# A nanobody against 8-oxo-dGTP diphosphatase

The target is 8-oxo-dGTP diphosphatase, an enzyme that breaks down an oxidized guanine nucleotide. The site spans several strands, a helix and the loop that follows it.

Target sequence: MQKRDVALIILYDSEKRVLLQFRDAKTNILPLHWAFFGGAIEEGETADQAVRRECFEELDYHLKNPKLVLAQKFKEHGFEGTKYAYIEFCGDKSVLKLQEGQDWGWFKLSEIKGLKMAEHDKGVLKELEGKV

Starting nanobody (VHH): QVQLQESGGGLVQAGGSLRLSCAASGSWRIKSSMGWYRQAPGKQRELLASIFNRINGEYADSVKDRFTISRDNAKNTVYLQINSLKPEDTAVYYCNSVIRRKKGEYDLYWGQGTQVTVSS

A model of the two together, with the target as the first chain:
């Protein structure tokens, strides 16, 4: 089992919807699943540094005031580690730029049970109730 | 708007089979995902199977060898073949669809459900 800590980017809007990505059919891990934006924390990087770097890389967006709200252990796909979940209010969705071949959606937390997501990701969303 | 209508439920003996159908009407689109879920009394709704466009179905581990999802795009219908049924499969079965209106905007629709009851 390979160790990998992850920083998750959870943007939410004024209707308390959270942003998820849809992984297309060509994705190596969990194709055709809804998932958080985010990525691995690199050597020498804090979770805060990682979430800011990943948000810029994935969404062309500089986080302004991300708040850490959850650190949760996980084990999946040959990896184990900690997921660090950061929330930030996003009032202007037009500033976000998605890479070619990806799509996204904004979902109320109550809608999550009808989405195809990994089970540990659904657990993260359950812990966000009351915090967004 | 999209309407989803499940059918094909009923009472069946353990070891039996049923074929559940989910017919979509309205503005349903071929690029939508379709999923089958079930909810037993006192339990949370669980994902059983899903299919996106013409790509092969994916399944929960608990039903992988017994259930098969398929779709008929000409009829706007998704099927769930449920074989080797056990009493613990007793539940209301729901289909849903996550439909892309445009990039970044998705809607989620549920059917009303169809009851499956498996007797010993």
């Amino acid at each position: 089992m390979q160790k990998r800590d992850v920083a998750l980017i959870i943007l939410y809007d004024s209707e308390k919807r959270v942003l998820l990505q849809f992984r297309d059919a060509k994705t190596n891990i969990l194709p055709l699943h809804w998932a958080f934006f985010g990525g691995a924390i690199e050597e020498g990087e804090t979770a805060d540094q990682a979430v800011r770097r990943e948000c810029f890389e994935e969404l062309d967006y500089h986080l302004k005031n991300p708040k850490l709200v959850l650190a949760q252990k996980f084990k999946e796909h040959g990896f184990e580690g900690t997921k660090y979940a950061y929330i930030e209010f996003c009032g202007d969705k037009s500033v976000l730029k998605l890479q070619e071949g990806q799509d996204w959606g904004w979902f109320k937390l109550s809608e999550i049970k009808g989405l195809k997501m990994a089970e540990h990701d659904k657990g993260v969303l359950k812990e966000l109730e009351g915090k967004v | 708007q999209v309407q989803l209508q499940e059918s094909g439920g009923g009472l069946v003996q353990a070891g039996g089979s049923l074929r559940l159908s989910c017919a979509a009407s309205g503005s349903w689109r071929i690029k939508s995902s379709m999923g089958w879920y079930r909810q037993a009394p006192g339990k949370q709704r669980e994902l059983l199977a899903s299919i996106f466009n013409r790509i092969n179905g994916e399944y929960a581990d608990s039903v992988k060898d017994r259930f098969t999802i398929s779709r008929d795009n000409a009829k706007n219908t998704v099927y769930l073949q449920i074989n080797s049924l056990k009493p613990e499969d007793t539940a209301v079965y729901y289909c849903n669809s996550v439909i892309r209106r445009k990039k970044g905007e998705y809607d989620l629709y549920w059917g009303q459900g169809t009851q499956v009851t498996v007797s010993s």

Numbering is sequential along each chain and follows no antibody scheme. All structures and outcomes here are computed, not measured.

On the target, the strands present Phe22, Leu32, Trp34 and the stretch from Asp103 to Phe107. The helix carries Glu111 and Gly114, and the loop carries Leu115 and Lys116. Every swap is in the binder, and each trial is compared with the reference, the best design so far.

## CDR loops against the strands and helix

Trial 1 swaps phenylalanine 52 to isoleucine, and predicted binding goes down. Binder Phe52, in CDR2, rests against target Phe22 and Leu32, whereas the variant has no reliable pose. Isoleucine is also hydrophobic, so the patch probably favors the ring's reach and flat shape.

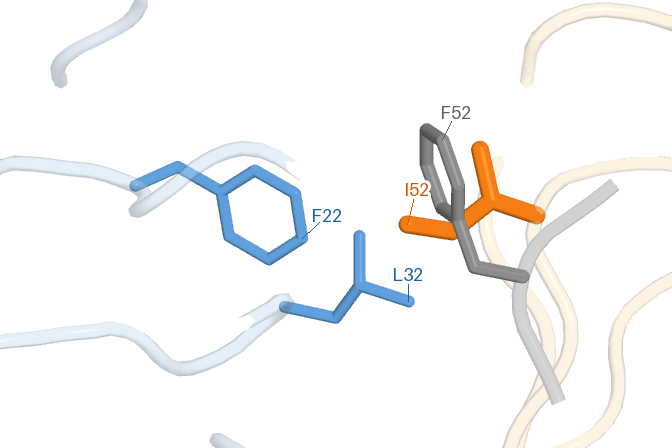
Phenylalanine 52 to isoleucine beside target Phe22 and Leu32, with the old side chain gray, the new one orange and the target's residues blue. The close-ups each come from a single predicted structure, whose polar contacts are dashed; some don't hold up in repeat predictions, and the text doesn't count them.

Trial 2 swaps arginine 100 to histidine. In silico, this should lower affinity sharply. Binder Arg100, in CDR3, forms a salt bridge with target Asp103. Histidine is shorter and mostly neutral, which may explain why the variant finds no convincing placement.

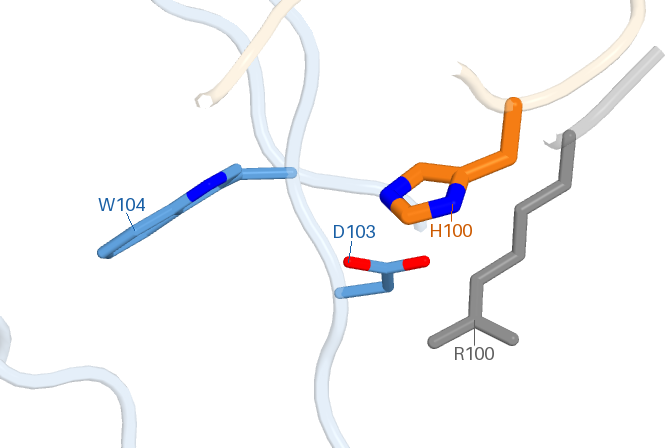
Arginine 100 to histidine, overlaid on the earlier pose near target Asp103 and Trp104.

Trial 3 swaps asparagine 96 to aspartate, tyrosine 106 to glutamate and leucine 108 to phenylalanine. Honestly, the prediction looks like a long step backward. In the reference, these CDR3 residues hold much of the site. Asn96 hydrogen-bonds to the backbone of target Gly114, and Leu108 lies against that glycine. Tyr106 contacts target Trp34, Trp104 and Phe107 and hydrogen-bonds to Asp103. The variant's pose is unresolved. Glutamate beside an aspartate is a plausible culprit, but the swaps cannot be separated.

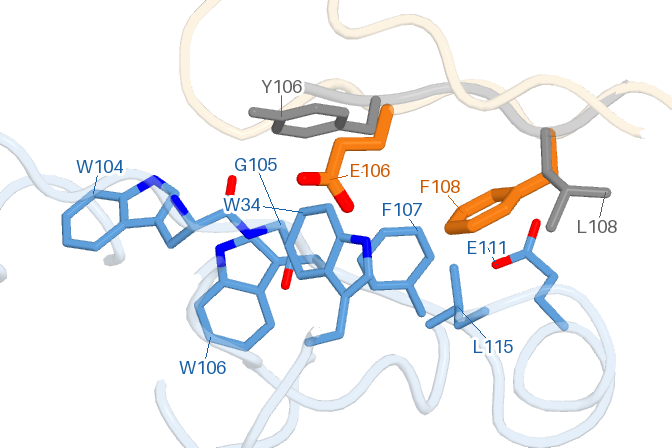
Tyrosine 106 to glutamate and leucine 108 to phenylalanine, overlaid on the earlier pose near target Trp34, Trp104, Phe107 and Leu115.

Trial 4 swaps serine 33 to glutamine, asparagine 56 to aspartate and leucine 108 to valine. With these engineered in, the target is predicted to find the binder a tighter partner. In CDR1, Ser33 has no lasting contact, while the longer Gln33 grazes target Phe22, Trp34 and Lys116. Position 56, in CDR2, stays out of steady contact. Val108 trades leucine's packing on target Gly114 for light contact with Phe107, Glu111, Gly114 and Leu115. Such faint contacts do not clearly explain the gain. This design becomes the reference.

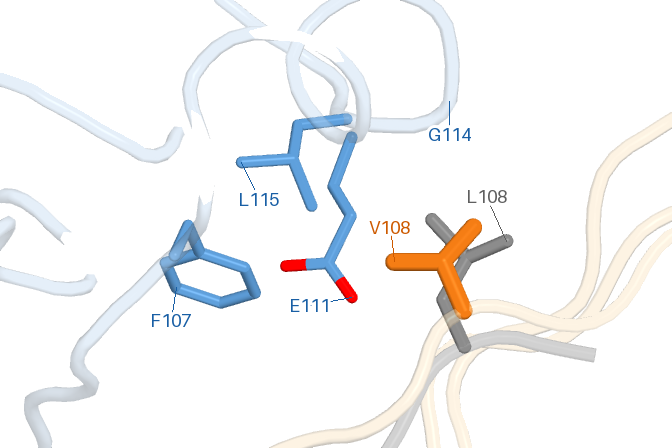
Leucine 108 to valine beside target Phe107, Glu111, Gly114 and Leu115.

Trial 5 swaps phenylalanine 52 to serine, and modelled binding goes down. Serine loses the ring's contacts with target Phe22 and Leu32. Elsewhere, binder Arg54 moves against Phe22 and pairs with target Asp103, and binder Val108 settles on target Glu111. These gains apparently cannot replace the ring.

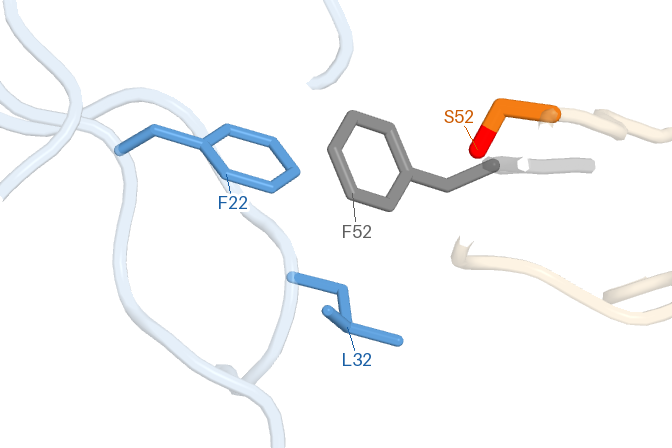
Phenylalanine 52 to serine beside target Phe22 and Leu32.

Trial 6 swaps asparagine 96 to arginine and tyrosine 106 to leucine. In silico, affinity should fall steeply. No dependable pose emerges. Arginine may be too long for the hydrogen bond to target Gly114. Leucine offers neither a ring for the target's aromatic residues nor a hydroxyl for its Asp103.

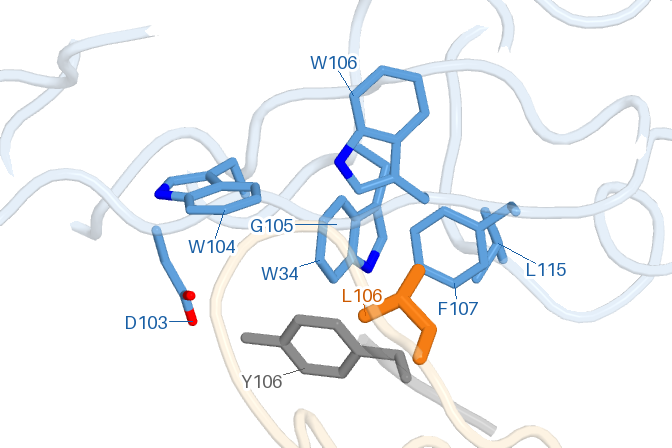
Tyrosine 106 to leucine, overlaid on the earlier pose near target Trp34, Asp103, Trp104 and Phe107.

## Around target Lys116 and the strand edge

Trial 7 swaps glutamate 58 to arginine and glycine 104 to serine. Honestly, this mutant looks far weaker in the model. Binder Glu58, in CDR2, forms a salt bridge with target Lys116, and binder Gly104, in CDR3, makes a backbone-to-backbone hydrogen bond with target Trp106. The variant cannot be placed with confidence. Arginine would set like charges together, and serine may hinder the backbone pairing.

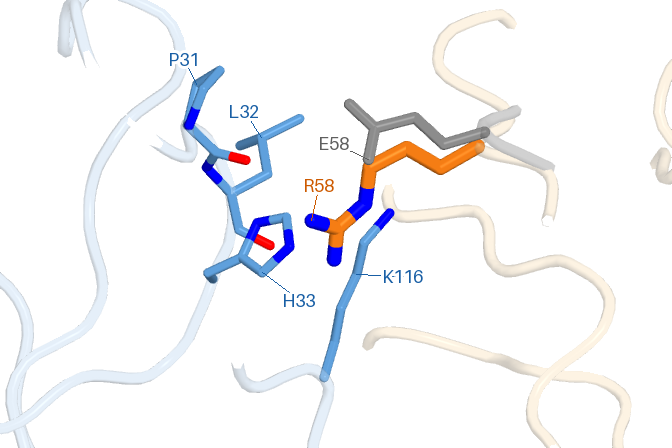
Glutamate 58 to arginine, overlaid on the earlier pose near target Leu32, His33 and Lys116.

Trial 8 swaps isoleucine 55 to histidine and glycine 104 to tyrosine. The target is expected to find this a much looser partner. Binder Ile55, in CDR2, covers target Leu32, a job less suited to polar histidine. Tyrosine adds bulk where the two backbones meet. Either could explain the lack of a settled pose.

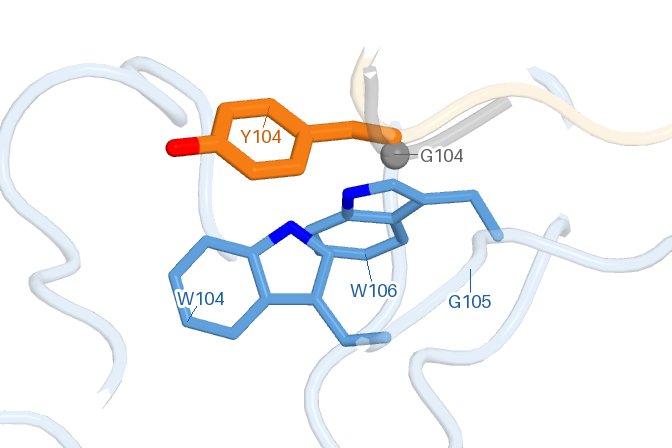
Glycine 104 to tyrosine beside target Trp104, Gly105 and Trp106.

Trial 9 swaps asparagine 96 to glutamate, valine 98 to isoleucine and tyrosine 106 to glycine. Predicted binding goes far down, and the pose is uncertain. Glutamate lacks the amide that probably donates the hydrogen bond to target Gly114. Isoleucine enlarges a CDR3 side chain already resting on target Leu115, and glycine removes the ring altogether. Any of these may contribute.

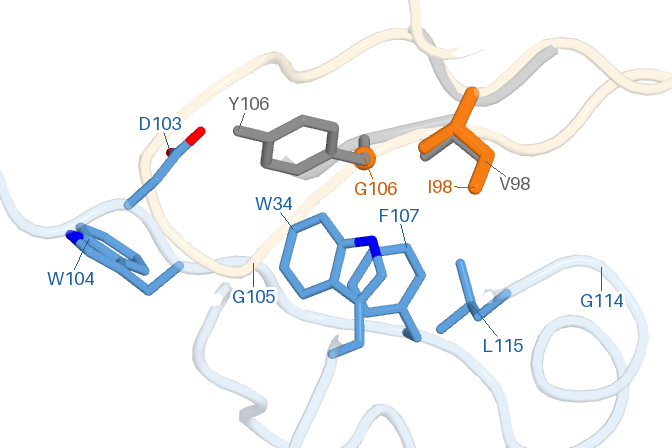
Tyrosine 106 to glycine and valine 98 to isoleucine, overlaid on the earlier pose near target Trp34, Phe107 and Leu115.

Trial 10 swaps glutamine 33 to isoleucine. In silico, this should lower affinity greatly. Binder Gln33 only brushes target Phe22, Trp34 and Lys116, yet the variant has no credible pose. Those contacts hardly explain so large a loss. Since serine is tolerated here, a branched, nonpolar side chain may simply fit badly.

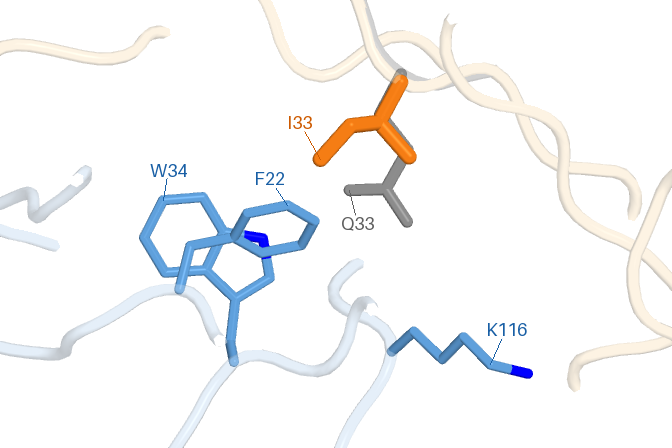
Glutamine 33 to isoleucine beside target Phe22, Trp34 and Lys116.

Trial 11 swaps lysine 103 to glycine. Honestly, the computed result looks like a major setback. Binder Lys103 lies against target Trp104, as a lysine's long chain readily does on an aromatic face. Glycine removes that surface and may loosen CDR3, which would fit the variant's ill-defined pose.

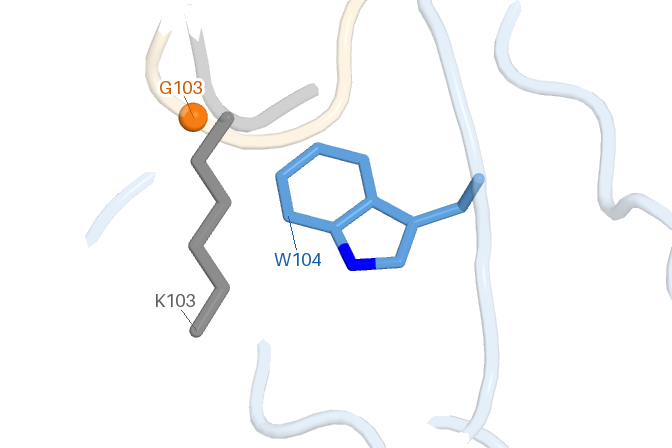
Lysine 103 to glycine, overlaid on the earlier pose near target Trp104.

## The aromatic surface and the CDR2 contacts

Trial 12 swaps phenylalanine 52 to serine, valine 98 to isoleucine and tyrosine 106 to leucine. The target is predicted to find this binder a far looser partner. The swaps remove the rings facing target Phe22 and Trp34 and add bulk at target Leu115, and no firm pose results. Ser52 is unfavorable alone, but the other swaps' shares are unknown.

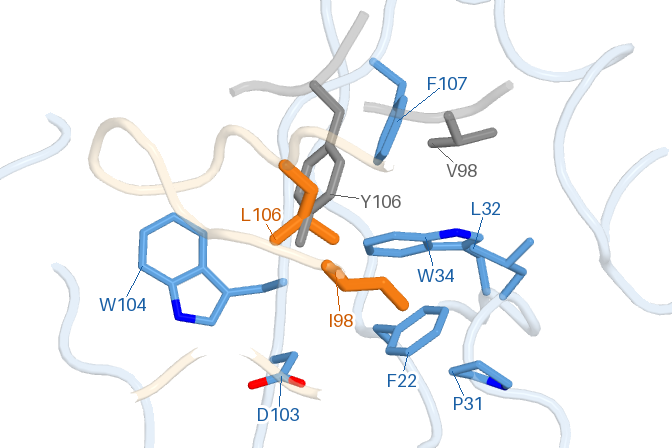
Tyrosine 106 to leucine and valine 98 to isoleucine, with target Phe22, Trp34, Trp104 and Phe107.

Trial 13 swaps tyrosine 106 to tryptophan, and predicted binding goes up. The tyrosine contacts target Trp34, Trp104, Gly105 and Phe107 and hydrogen-bonds to Asp103. The tryptophan lies against Trp34, Asp103 and Phe107 and hydrogen-bonds to the backbone of Trp104 instead. Its broader ring probably fills this aromatic surface better while still offering a donor. This design becomes the reference.

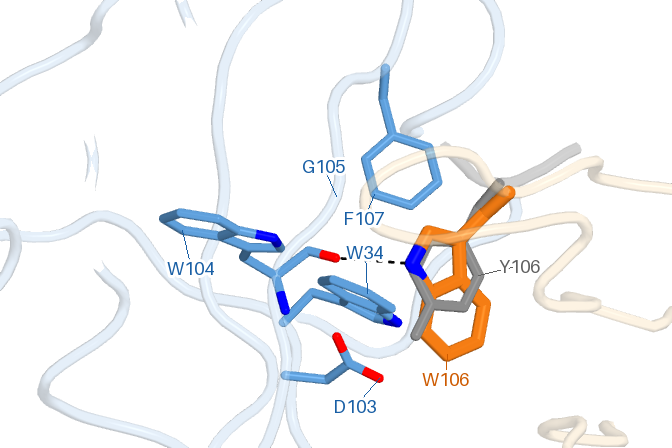
Tyrosine 106 to tryptophan among target Trp34, Asp103, Trp104 and Phe107.

Trial 14 swaps glutamate 58 to arginine and valine 98 to threonine. In silico, affinity should drop heavily. The variant has no trustworthy pose. Arginine again opposes target Lys116, and threonine brings a hydroxyl to hydrophobic target Leu115. Charge repulsion would fit both Arg58 trials, though neither isolates it.

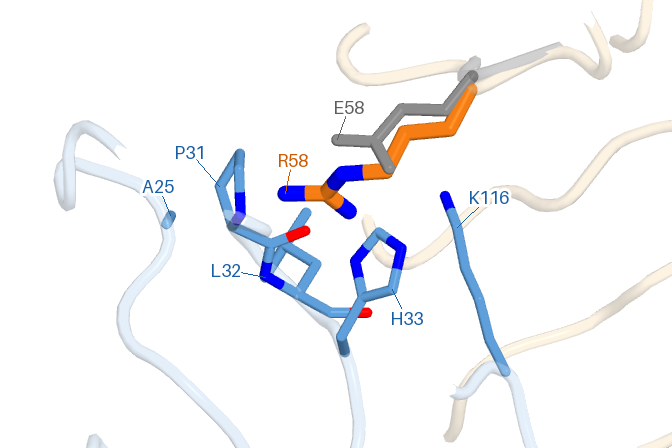
Glutamate 58 to arginine, overlaid on the earlier pose near target Pro31, Leu32 and Lys116.

Trial 15 swaps glycine 57 to threonine and glutamate 58 to aspartate. Honestly, the prediction looks like an improvement. Binder Asp58 keeps the packing and salt bridge with target Lys116, and position 57 still makes no steady contact. Binder Asp56 takes over from Ile55 against target Leu32. CDR2 may be seated better, but neither swap can be credited alone. This design becomes the reference.

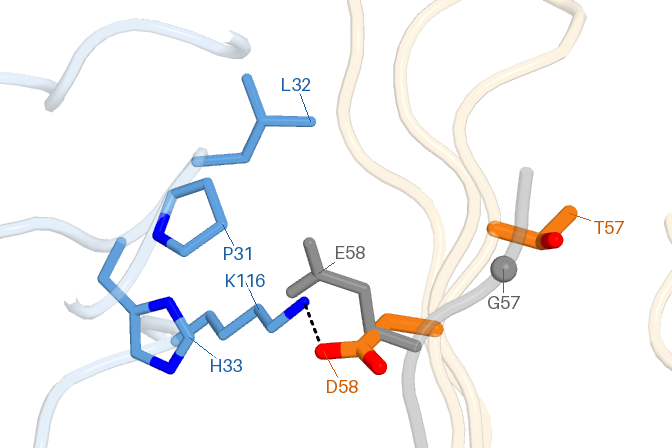
Glutamate 58 to aspartate and glycine 57 to threonine near target Leu32, His33 and Lys116.

Trial 16 swaps glutamate 105 to aspartate and tryptophan 106 to tyrosine. The target is expected to find this a much looser partner. Binder Glu105 has no steady contact, whereas Asp105 pairs with target Arg17. Tyr106 hydrogen-bonds to target Asp103 in place of the Trp104 backbone.

The neighbors shift too. Binder Gln33 gains a hydrogen bond to target Trp34 but loses its hold on Leu32 and Lys116. Binder Phe52 reaches Lys116 while Ser50 loses its hydrogen bond to it, and binder Asp107 nears the like-charged target Glu111. This rearrangement seems to outweigh the new salt bridge.

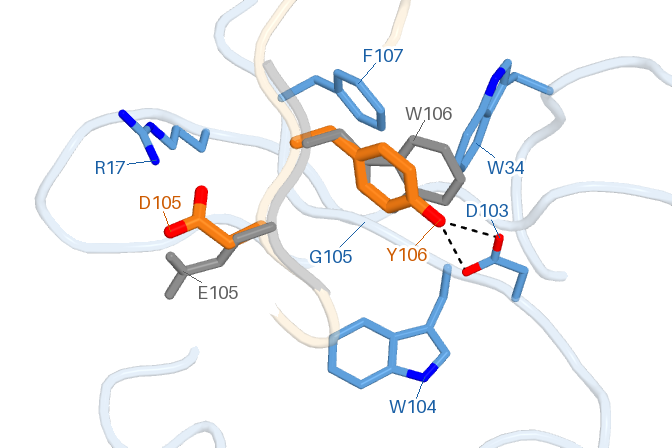
Tryptophan 106 to tyrosine and glutamate 105 to aspartate near target Arg17, Trp34, Asp103 and Phe107.

Trial 17 swaps aspartate 58 to asparagine, glycine 104 to tyrosine and tryptophan 106 to glycine. Modelled binding goes far down. The swaps remove the charge facing target Lys116, add bulk at the backbone pairing and strip the ring from target Trp34 and Phe107. With no reliable pose, their effects cannot be told apart.

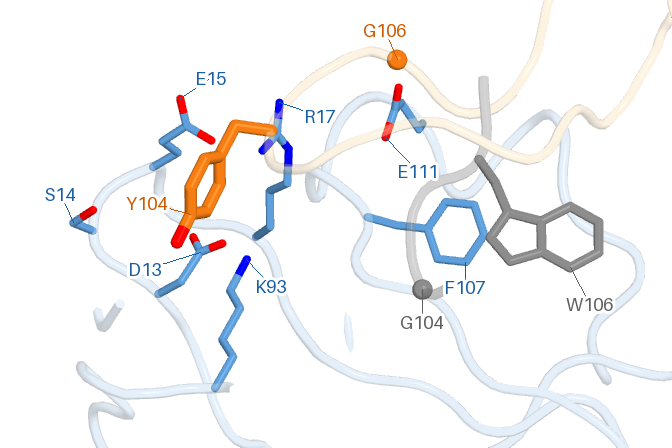
Tryptophan 106 to glycine and glycine 104 to tyrosine, overlaid on the earlier pose with target Arg17, Phe107 and Glu111.

## The whole interface

The best design comes from trial 15 and carries Gln33, Asp56, Thr57, Asp58, Trp106 and Val108. It is predicted to bind far better than the start, though its modelled interface is only moderately confident.

Final nanobody: QVQLQESGGGLVQAGGSLRLSCAASGSWRIKSQMGWYRQAPGKQRELLASIFNRIDTDYADSVKDRFTISRDNAKNTVYLQINSLKPEDTAVYYCNSVIRRKKGEWDVYWGQGTQVTVSS

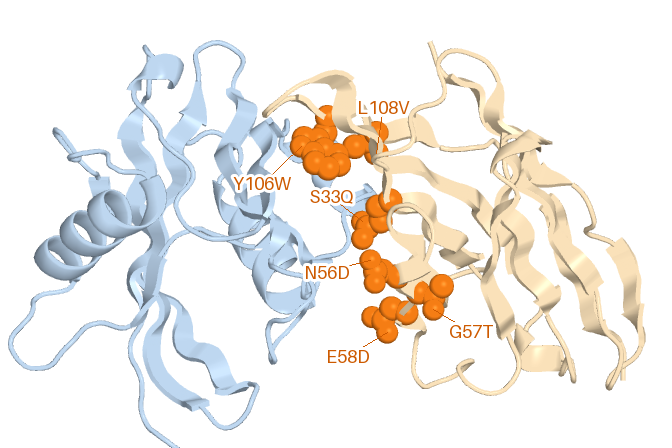
The final complex, with the target pale blue, the binder pale orange and side chains that differ from the start as orange spheres.

The predictions favor aromatic side chains at two binder positions: tryptophan at 106 against target Trp34 and Phe107, and phenylalanine at 52 against target Phe22 and Leu32. They also favor matched charges, with binder Arg100 facing target Asp103 and an acid at 58 facing target Lys116. Binder Lys103 supplies a long side chain for target Trp104, and polar Gln33 reaches the backbone of target Leu32.

Binder Asn96, Val98 and Gly104 hold the target's Gly114 backbone, Leu115 and Trp106 backbone, respectively. They seem worth keeping, although none is changed in isolation. The predictions argue against removing either ring, shortening Arg100 or Lys103, and placing isoleucine at 33. Less directly, they argue against a positive charge at 58 and added bulk at 104.